Substitutions in a nanobody against ribosomal RNA large subunit methyltransferase H

The target was ribosomal RNA large subunit methyltransferase H from a Deltaproteobacteria bacterium.

Target sequence: MRPGLKFQKPTWSKQLSKLKIYIIAVGKIKDKIIDAKINQYLKELRHISGKGIEIRLKQVPDGKSSAVELKKKEEAEKILEALPSRSYLLVMDERGEELTSMEFARMIERITEQGKELILVLGGAYGLDDKVKEKADKVIALSKLTFPHELARLILAEQLYRAFAIIKRTHYHH

Starting nanobody, numbered sequentially along the chain: DVQLVESGGGLVQPGGSLRLSCAASESISGILLLAWYRQGPGEQRELVAVILSSGTAYYADSVKGRFTISRDNAKNMVYLLMSNLRPEDTAVYYCNRDNMRPWGQGTQVTVSS

Structure prediction before any mutation:
């Protein structure tokens, strides 16, 4: 009759207990103060979300070629290789769609309800190769960060914190 | 949501100084990162300076040594002191916390000989 009815929850119910978000960024953070603050944001995000959030920062190496376009292609290959299967890919780019914090929060909430892993991609000092943007489910705006590009990760961490604060507040008002 | 309103722009000659102000509608003491951005004619918006809640500041290379960002949590203000201004500093300047809409109207800085 039923294919092995178990007392364990179905797979889709298990996904409601934890959202996986990956931040994939090019290069190491050299500024120890920025690095410490990013880690503080990640800790605060876990605190505000409780058990429902797992945020992972994954760092791919800078491209090694001296030519900028080849450097970007090397980075793109490493980014694409790092993507989990069956994920929702958000790419940050200066020419992307500008969102409000409310719109960003609602997008994240919808993606989590679909049970997909959420991937946010930041480029290196020279930006992202078009192949990464072509694979994106959505390209959202990030102002041009001419230097230091490490601040992009800190700004994104703030955006995510705000998004989850909005999501949590919305649920508490019911 | 905190609203941020920019002011203090104007027309100055090269080598001049201006202080930009960013007035917040709510307390900024709990905001970990505040920043100034700028957008020149036909250009994309770019980051100029960042100040963390600790007081630590970061600057774009093009303005380092000439601009100083500061915050006054008691007055809910963020400032950008701009010195030794150059024509390439001409832009609309914006204050923001997270690089997301809404952006304020900004304040125009024009450096012209």
């Amino acid at each position: 009759m039923r294919p092995g009815l178990k007392f364990q929850k179905p797979t889709w119910s298990k996904q409601l207990s934890k959202l996986k978000i990956y931040i994939i960024a090019v290069g190491k953070i050299k500024d120890k103060i920025i690095d410490a603050k990013i880690n503080q944001y990640l800790k605060e995000l876990r605190h505000i979300s409780g058990k429902g959030i797992e945020i992972r920062l994954k760092q791919v190496p800078d491209g090694k070629s001296s030519a900028v376009e080849l450097k970007k292609k090397e980075e793109a290959e490493k980014i694409l290789e790092a993507l989990p299967s069956r994920s929702y890919l958000l790419v940050m780019d200066e020419r992307g769609e500008e969102l409000t914090s409310m719109e960003f929060a609602r997008m994240i909430e919808r993606i989590t309800e679909q049970g997909k892993e959420l991937i946010l991609v930041l480029g290196g000092a020279y930006g992202l190769d078009d192949k990464v943007k072509e694979k994106a489910d959505k390209v959202i705006a990030l102002s041009k960060l001419t230097f230091p590009h490490e601040l992009a990760r800190l700004i994104l961490a703030e955006q995510l914190y705000r998004a989850f604060a909005i999501i949590k507040r919305t649920h508490y008002h019911h | 949501d905190v609203q941020l309103v920019e002011s203090g722009g104007g027309l100055v000659q090269p080598g001049g100084s201006l202080r930009l102000s960013c007035a917040a509608s709510e307390s900024i003491s709990g905001i970990l990162l505040l920043a100034w951005y700028r957008q020149g004619p036909g250009e994309q918006r770019e980051l100029v300076a960042v100040i963390l809640s600790s007081g630590t500041a970061y600057y774009a290379d093009s303005v380092k040594g000439r601009f100083t960002i500061s915050r006054d949590n008691a007055k809910n203000m963020v400032y950008l002191l701009m010195s030794n201004l150059r024509p390439e500093d001409t832009a609309v300047y914006y204050c923001n916390r997270d690089n997301m809409r809404p952006w304020g109207q900004g304040t125009q800085v024009t450096v012209s000989s």

Nothing here was measured: the structures were predicted, and every effect on binding reflects how the prediction judged the interface.

The first mutant changed leucine 33 to tryptophan in the nanobody's CDR1 and came out far behind the starting design in the prediction. Leu33 had rested against the target's helical residues Leu154 and Ile155, whereas the mutant could not be placed with confidence. The indole was probably too large for this hydrophobic patch.

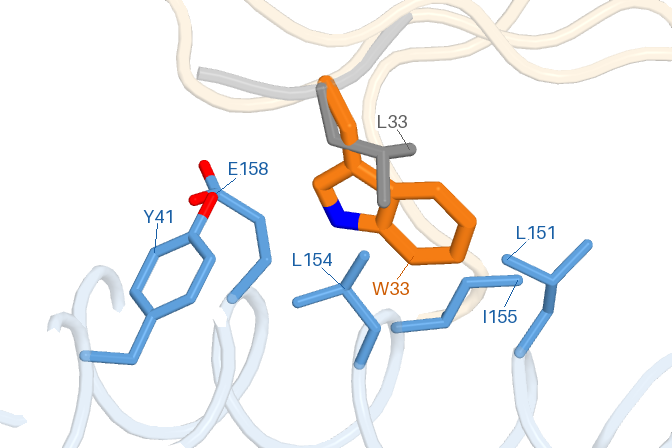
Leucine 33 to tryptophan, overlaid on the earlier pose, with the old side chain gray, the new one orange and target residues, including Leu154 and Ile155, blue. Here and below, any dashes link polar atoms that lie close in one sampled model; the description keeps to bonds found in a majority of the models.

With aspartate 98 to glycine in CDR3, the modelled interface improved, making this mutant the running best. Asp98 had hydrogen-bonded to target Ser101, touched Gln159 and formed a salt bridge with Arg162. Gly98 replaced these with a backbone hydrogen bond to Gln159. Elsewhere, binder Leu52 reached target Leu154 and binder Trp103 bonded to target Glu98, while binder Arg101 stopped packing against target Leu99. Removing the side chain may have let the loop settle more comfortably.

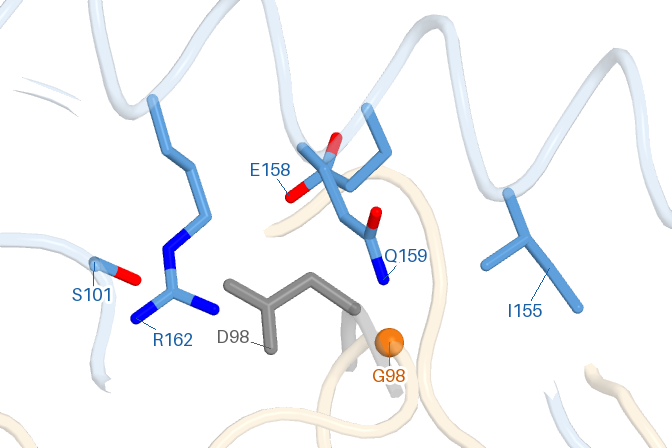
Aspartate 98 to glycine, with target Ser101, Gln159 and Arg162.

Leucine 33 to tryptophan, repeated on the Gly98 background, again fell far behind in the prediction. Leu33 had been touching target Leu154, and the mutant had no reliable pose. The altered CDR3 apparently made no room for the ring.

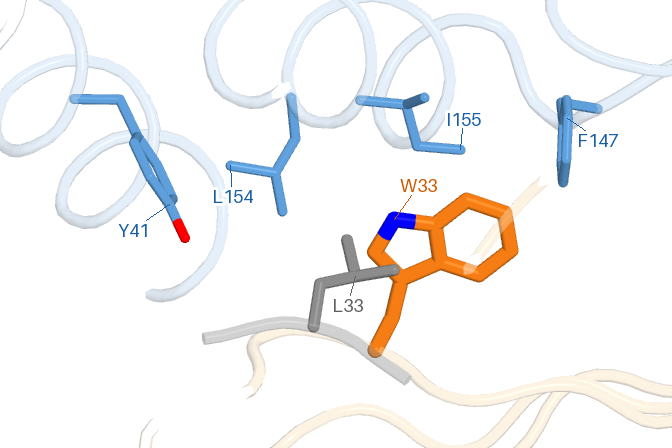
Leucine 33 to tryptophan, with target Tyr41, Leu154 and Ile155.

Changing arginine 97 to glycine in CDR3 made the modelled interface deteriorate sharply. Arg97 had formed a salt bridge with target Glu158 while lying against the like-charged Arg162. No convincing complex emerged without it, perhaps because those contacts were gone or because consecutive glycines left the loop too flexible.

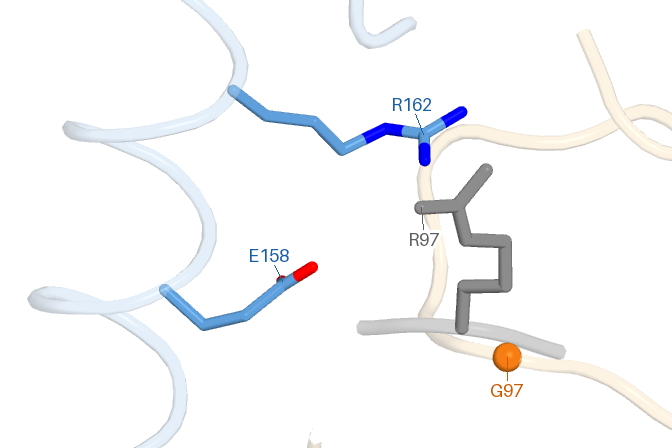
Arginine 97 to glycine, with target Glu158 and Arg162.

The CDR2 substitution of tyrosine 58 to isoleucine came out behind in the prediction. Both side chains lay against target Ile34 and Leu151, but binder Thr56 lost touch with target Ile33. The broad ring may have supported this edge of the interface better than a short, branched side chain.

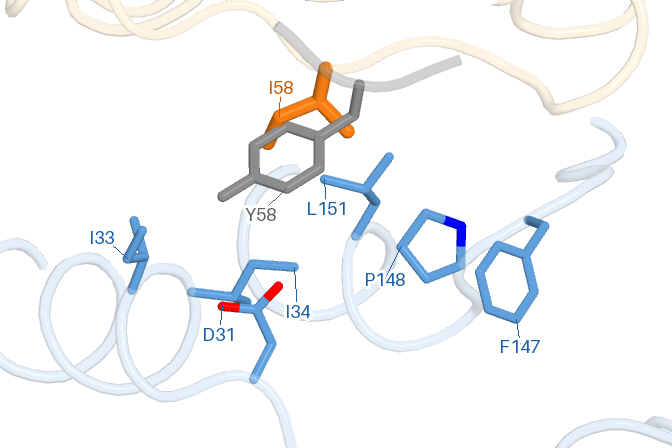
Tyrosine 58 to isoleucine, with target Ile33, Ile34 and Leu151.

Glycine 98 to leucine left the design far behind in the prediction. Gly98 had bonded through its backbone to target Gln159, and with leucine the nanobody's placement became uncertain. Together with the aspartate result, this suggested a position that needed little bulk or glycine's backbone freedom.

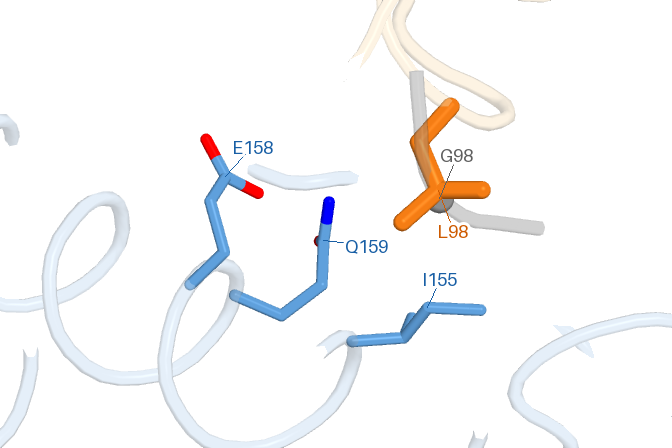
Glycine 98 to leucine, with target Ile155, Glu158 and Gln159.

When the next mutant changed methionine 100 to histidine in CDR3, the modelled interface deteriorated greatly. Met100 had nestled among target Leu99, Ser101, Phe104 and Gln159; the mutant gave no dependable arrangement. A rigid, polar ring was probably a poor substitute for a pliable hydrophobic chain.

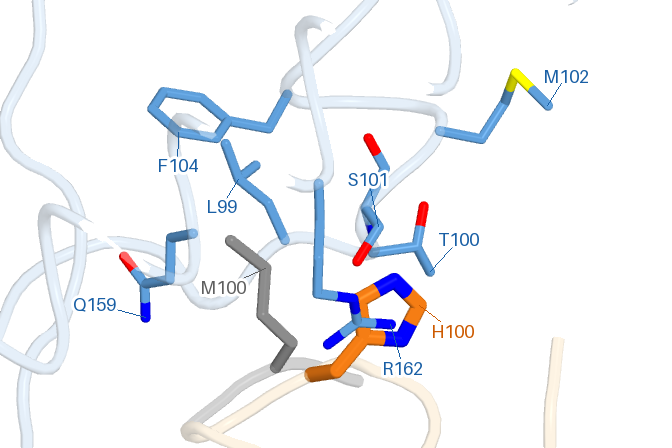
Methionine 100 to histidine, overlaid on the earlier pose, with target Leu99, Phe104 and Gln159.

Leucine 32 to aspartate in CDR1 came out ahead in the prediction and joined Gly98 in the running best. Leu32 had simply leaned on target Tyr41. Asp32 touched both Tyr41 and Lys37, hydrogen-bonding to the first and forming a salt bridge with the second. Binder Asn99 also gained a hydrogen bond to target Ser143, although binder Leu52 lost its contact with target Leu154 and binder Gly98 its bond to target Gln159. A carboxylate seemed well matched to the amine and hydroxyl on this helix.

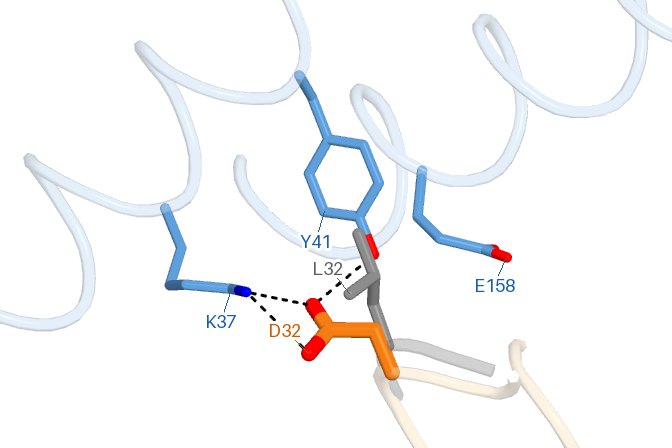
Leucine 32 to aspartate, with target Lys37 and Tyr41.

With arginine 101 to glutamine in CDR3, the design dropped far behind in the prediction. Arg101 had stretched along target Glu98, Leu99 and Thr100, bonding to that loop's backbone and pairing with Glu103. The mutant could not be positioned reliably, suggesting that arginine's reach, its charge or both mattered.

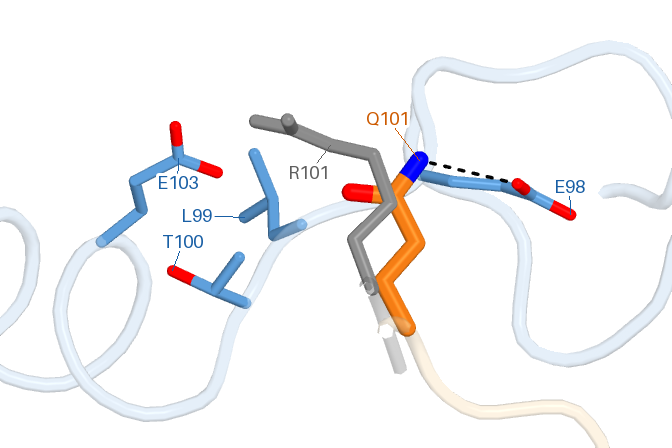
Arginine 101 to glutamine, with target Glu98, Leu99, Thr100 and Glu103.

Asparagine 99 to tryptophan, also in CDR3, came out about level in the prediction and was not kept. Asn99 had hydrogen-bonded to target Ser143 and the backbone of Ala141, and touched Leu142. Trp99 instead lay against target Leu142, Ile155 and Leu156, so hydrophobic packing may have offset the lost bonds.

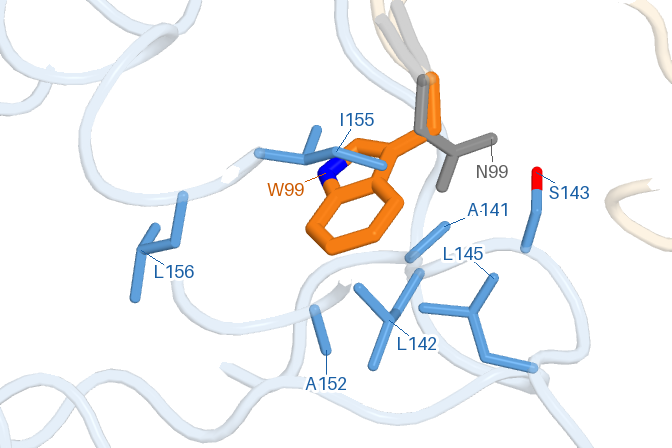
Asparagine 99 to tryptophan, with target Leu142, Ser143, Ile155 and Leu156.

After the substitution of tyrosine 59 to leucine in CDR2, the modelled interface deteriorated. Either residue only grazed target Phe147, so the local contacts did not explain the result. Binder Asn99 lost its hydrogen bond to target Ser143, possibly reflecting an indirect effect.

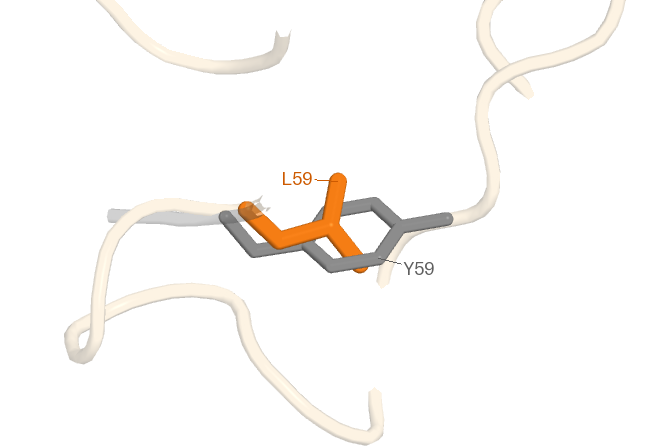
Tyrosine 59 to leucine, with no target residue near enough to draw.

Changing arginine 97 to glutamine improved the modelled interface, and Gln97 was carried forward with Asp32 and Gly98. By this stage Arg97 no longer had its salt bridge with target Glu158, yet still sat against target Arg162. Gln97 kept that packing without the positive charge. It probably relieved repulsion while preserving a side chain, which glycine had not.

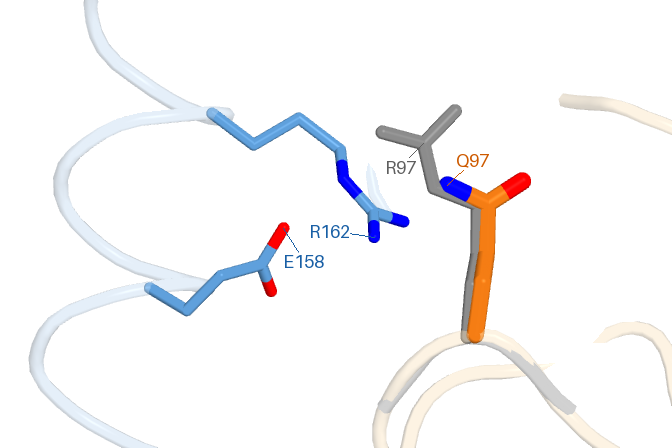
Arginine 97 to glutamine, with target Glu158 and Arg162.

Leucine 33 to phenylalanine came out behind the running best in the prediction. The ring kept the contact with target Ile155 but exchanged Leu154 for Leu151, and binder Asp32 added packing against target Lys37. Phenylalanine seemed easier to accommodate than tryptophan, though still a poorer shape than leucine.

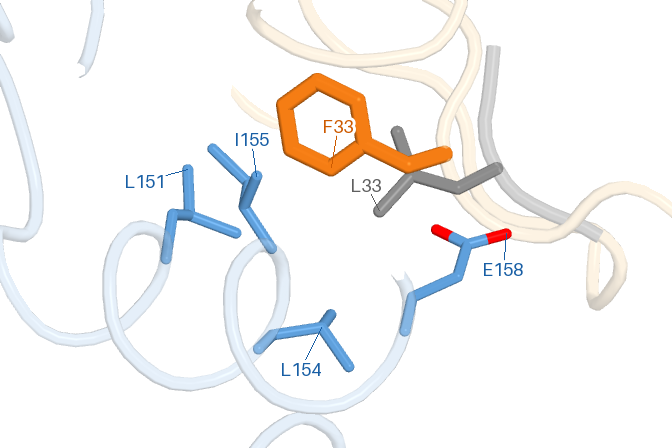
Leucine 33 to phenylalanine, with target Leu151, Leu154 and Ile155.

Glycine 30 to phenylalanine in CDR1 caused a large deterioration in the modelled interface. Neither residue touched the target consistently, so the contacts offered no explanation. Glycine may have been needed for the loop's shape.

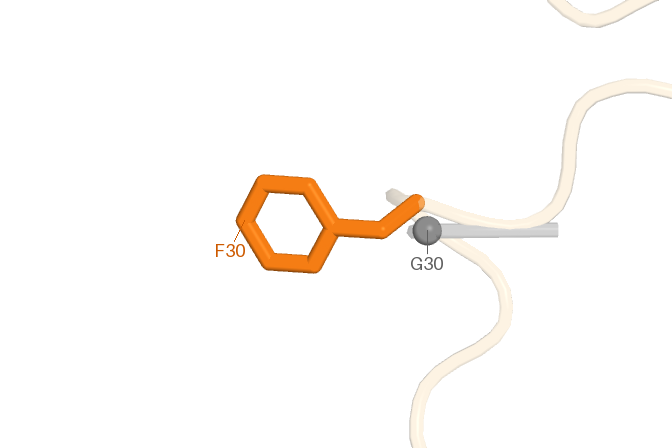
Glycine 30 to phenylalanine, with no target residue within drawing range.

The mutant changing aspartate 32 to threonine landed far behind in the prediction. Asp32 had held target Lys37 by a salt bridge and Tyr41 by a hydrogen bond, and threonine yielded no trustworthy pose. Since uncharged leucine had supported a pose earlier, threonine perhaps supplied neither aspartate's charge nor leucine's packing.

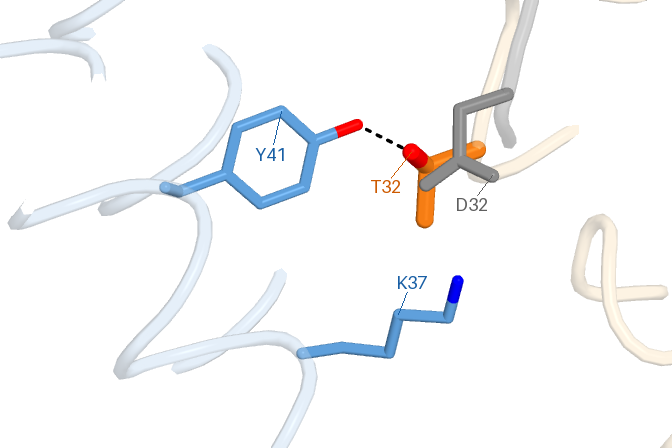
Aspartate 32 to threonine, with target Lys37 and Tyr41.

With leucine 33 to serine, the modelled interface deteriorated severely. Leu33 had covered target Leu154 and Ile155, and the mutant found no well-defined placement. Serine was probably too small and polar for a patch where the aromatic rings had seemed too bulky.

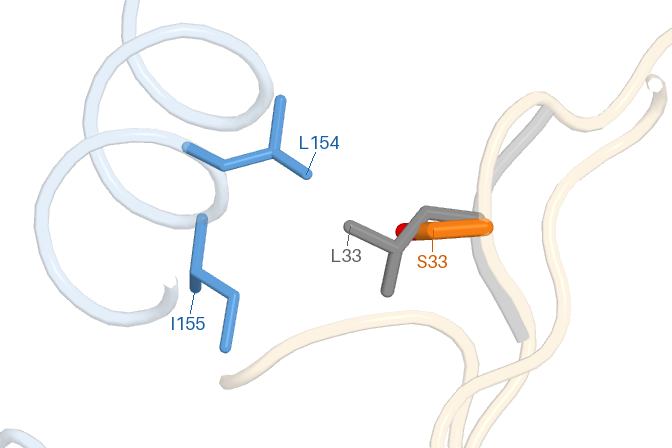
Leucine 33 to serine, overlaid on the earlier pose, with target Leu154 and Ile155.

Asparagine 99 to leucine came out behind in the prediction. Hydrogen bonds to target Ala141 and Ser143 gave way to packing against Ile155 and Gln159. Binder Leu33 and Leu52 gained contacts with target Glu158 and Lys37, respectively, but binder Thr56 and Tyr58 parted from target Ile33 and Asp31. Unlike tryptophan, leucine lost touch with target Leu142 and may have covered too little surface to repay the missing bonds.

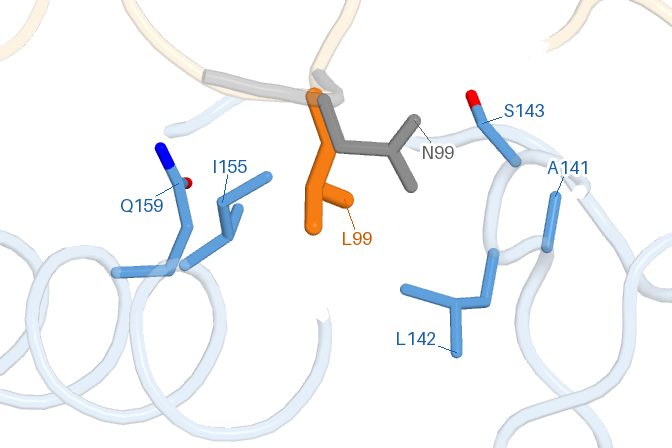
Asparagine 99 to leucine, with target Ala141, Ser143, Ile155 and Gln159.

The best design overall combined leucine 32 to aspartate, arginine 97 to glutamine and aspartate 98 to glycine. It came out far ahead of the start in the prediction, and its interface was modelled with moderate confidence.

Final sequence: DVQLVESGGGLVQPGGSLRLSCAASESISGIDLLAWYRQGPGEQRELVAVILSSGTAYYADSVKGRFTISRDNAKNMVYLLMSNLRPEDTAVYYCNQGNMRPWGQGTQVTVSS

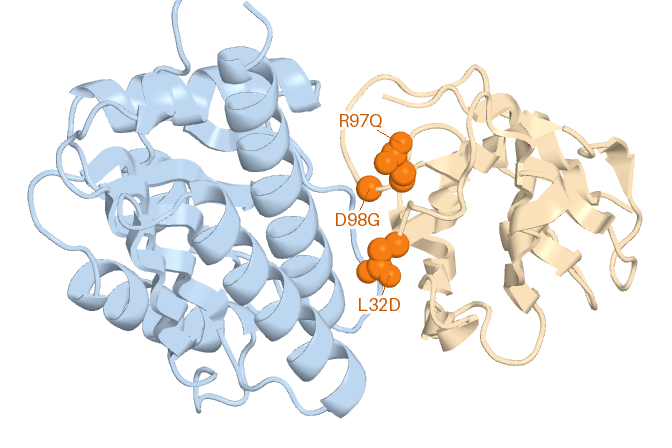
The final complex, with the target pale blue, the nanobody pale orange and the substituted side chains as orange spheres.

Against this target, the predictions favored a CDR1 with aspartate at 32, facing target Lys37 and Tyr41, and a medium-sized aliphatic leucine at 33, facing Leu154 and Ile155. In CDR3 they favored neutral glutamine at 97 beside target Arg162, glycine at 98, flexible methionine at 100 against target Phe104, and arginine at 101 reaching target Glu103. Binder position 99 accepted either hydrogen-bonding asparagine or broadly packing tryptophan. The nanobody's Gly30, Tyr58 and Tyr59 each fared better than the one replacement tried, while the backbone bonds from framework Arg45 and Leu47 to target Lys144 persisted but went untested. The predictions argued against aromatic rings or serine at binder position 33, threonine at 32, positive charge or glycine at 97, bulk at 98, leucine at 99, histidine at 100 and glutamine at 101.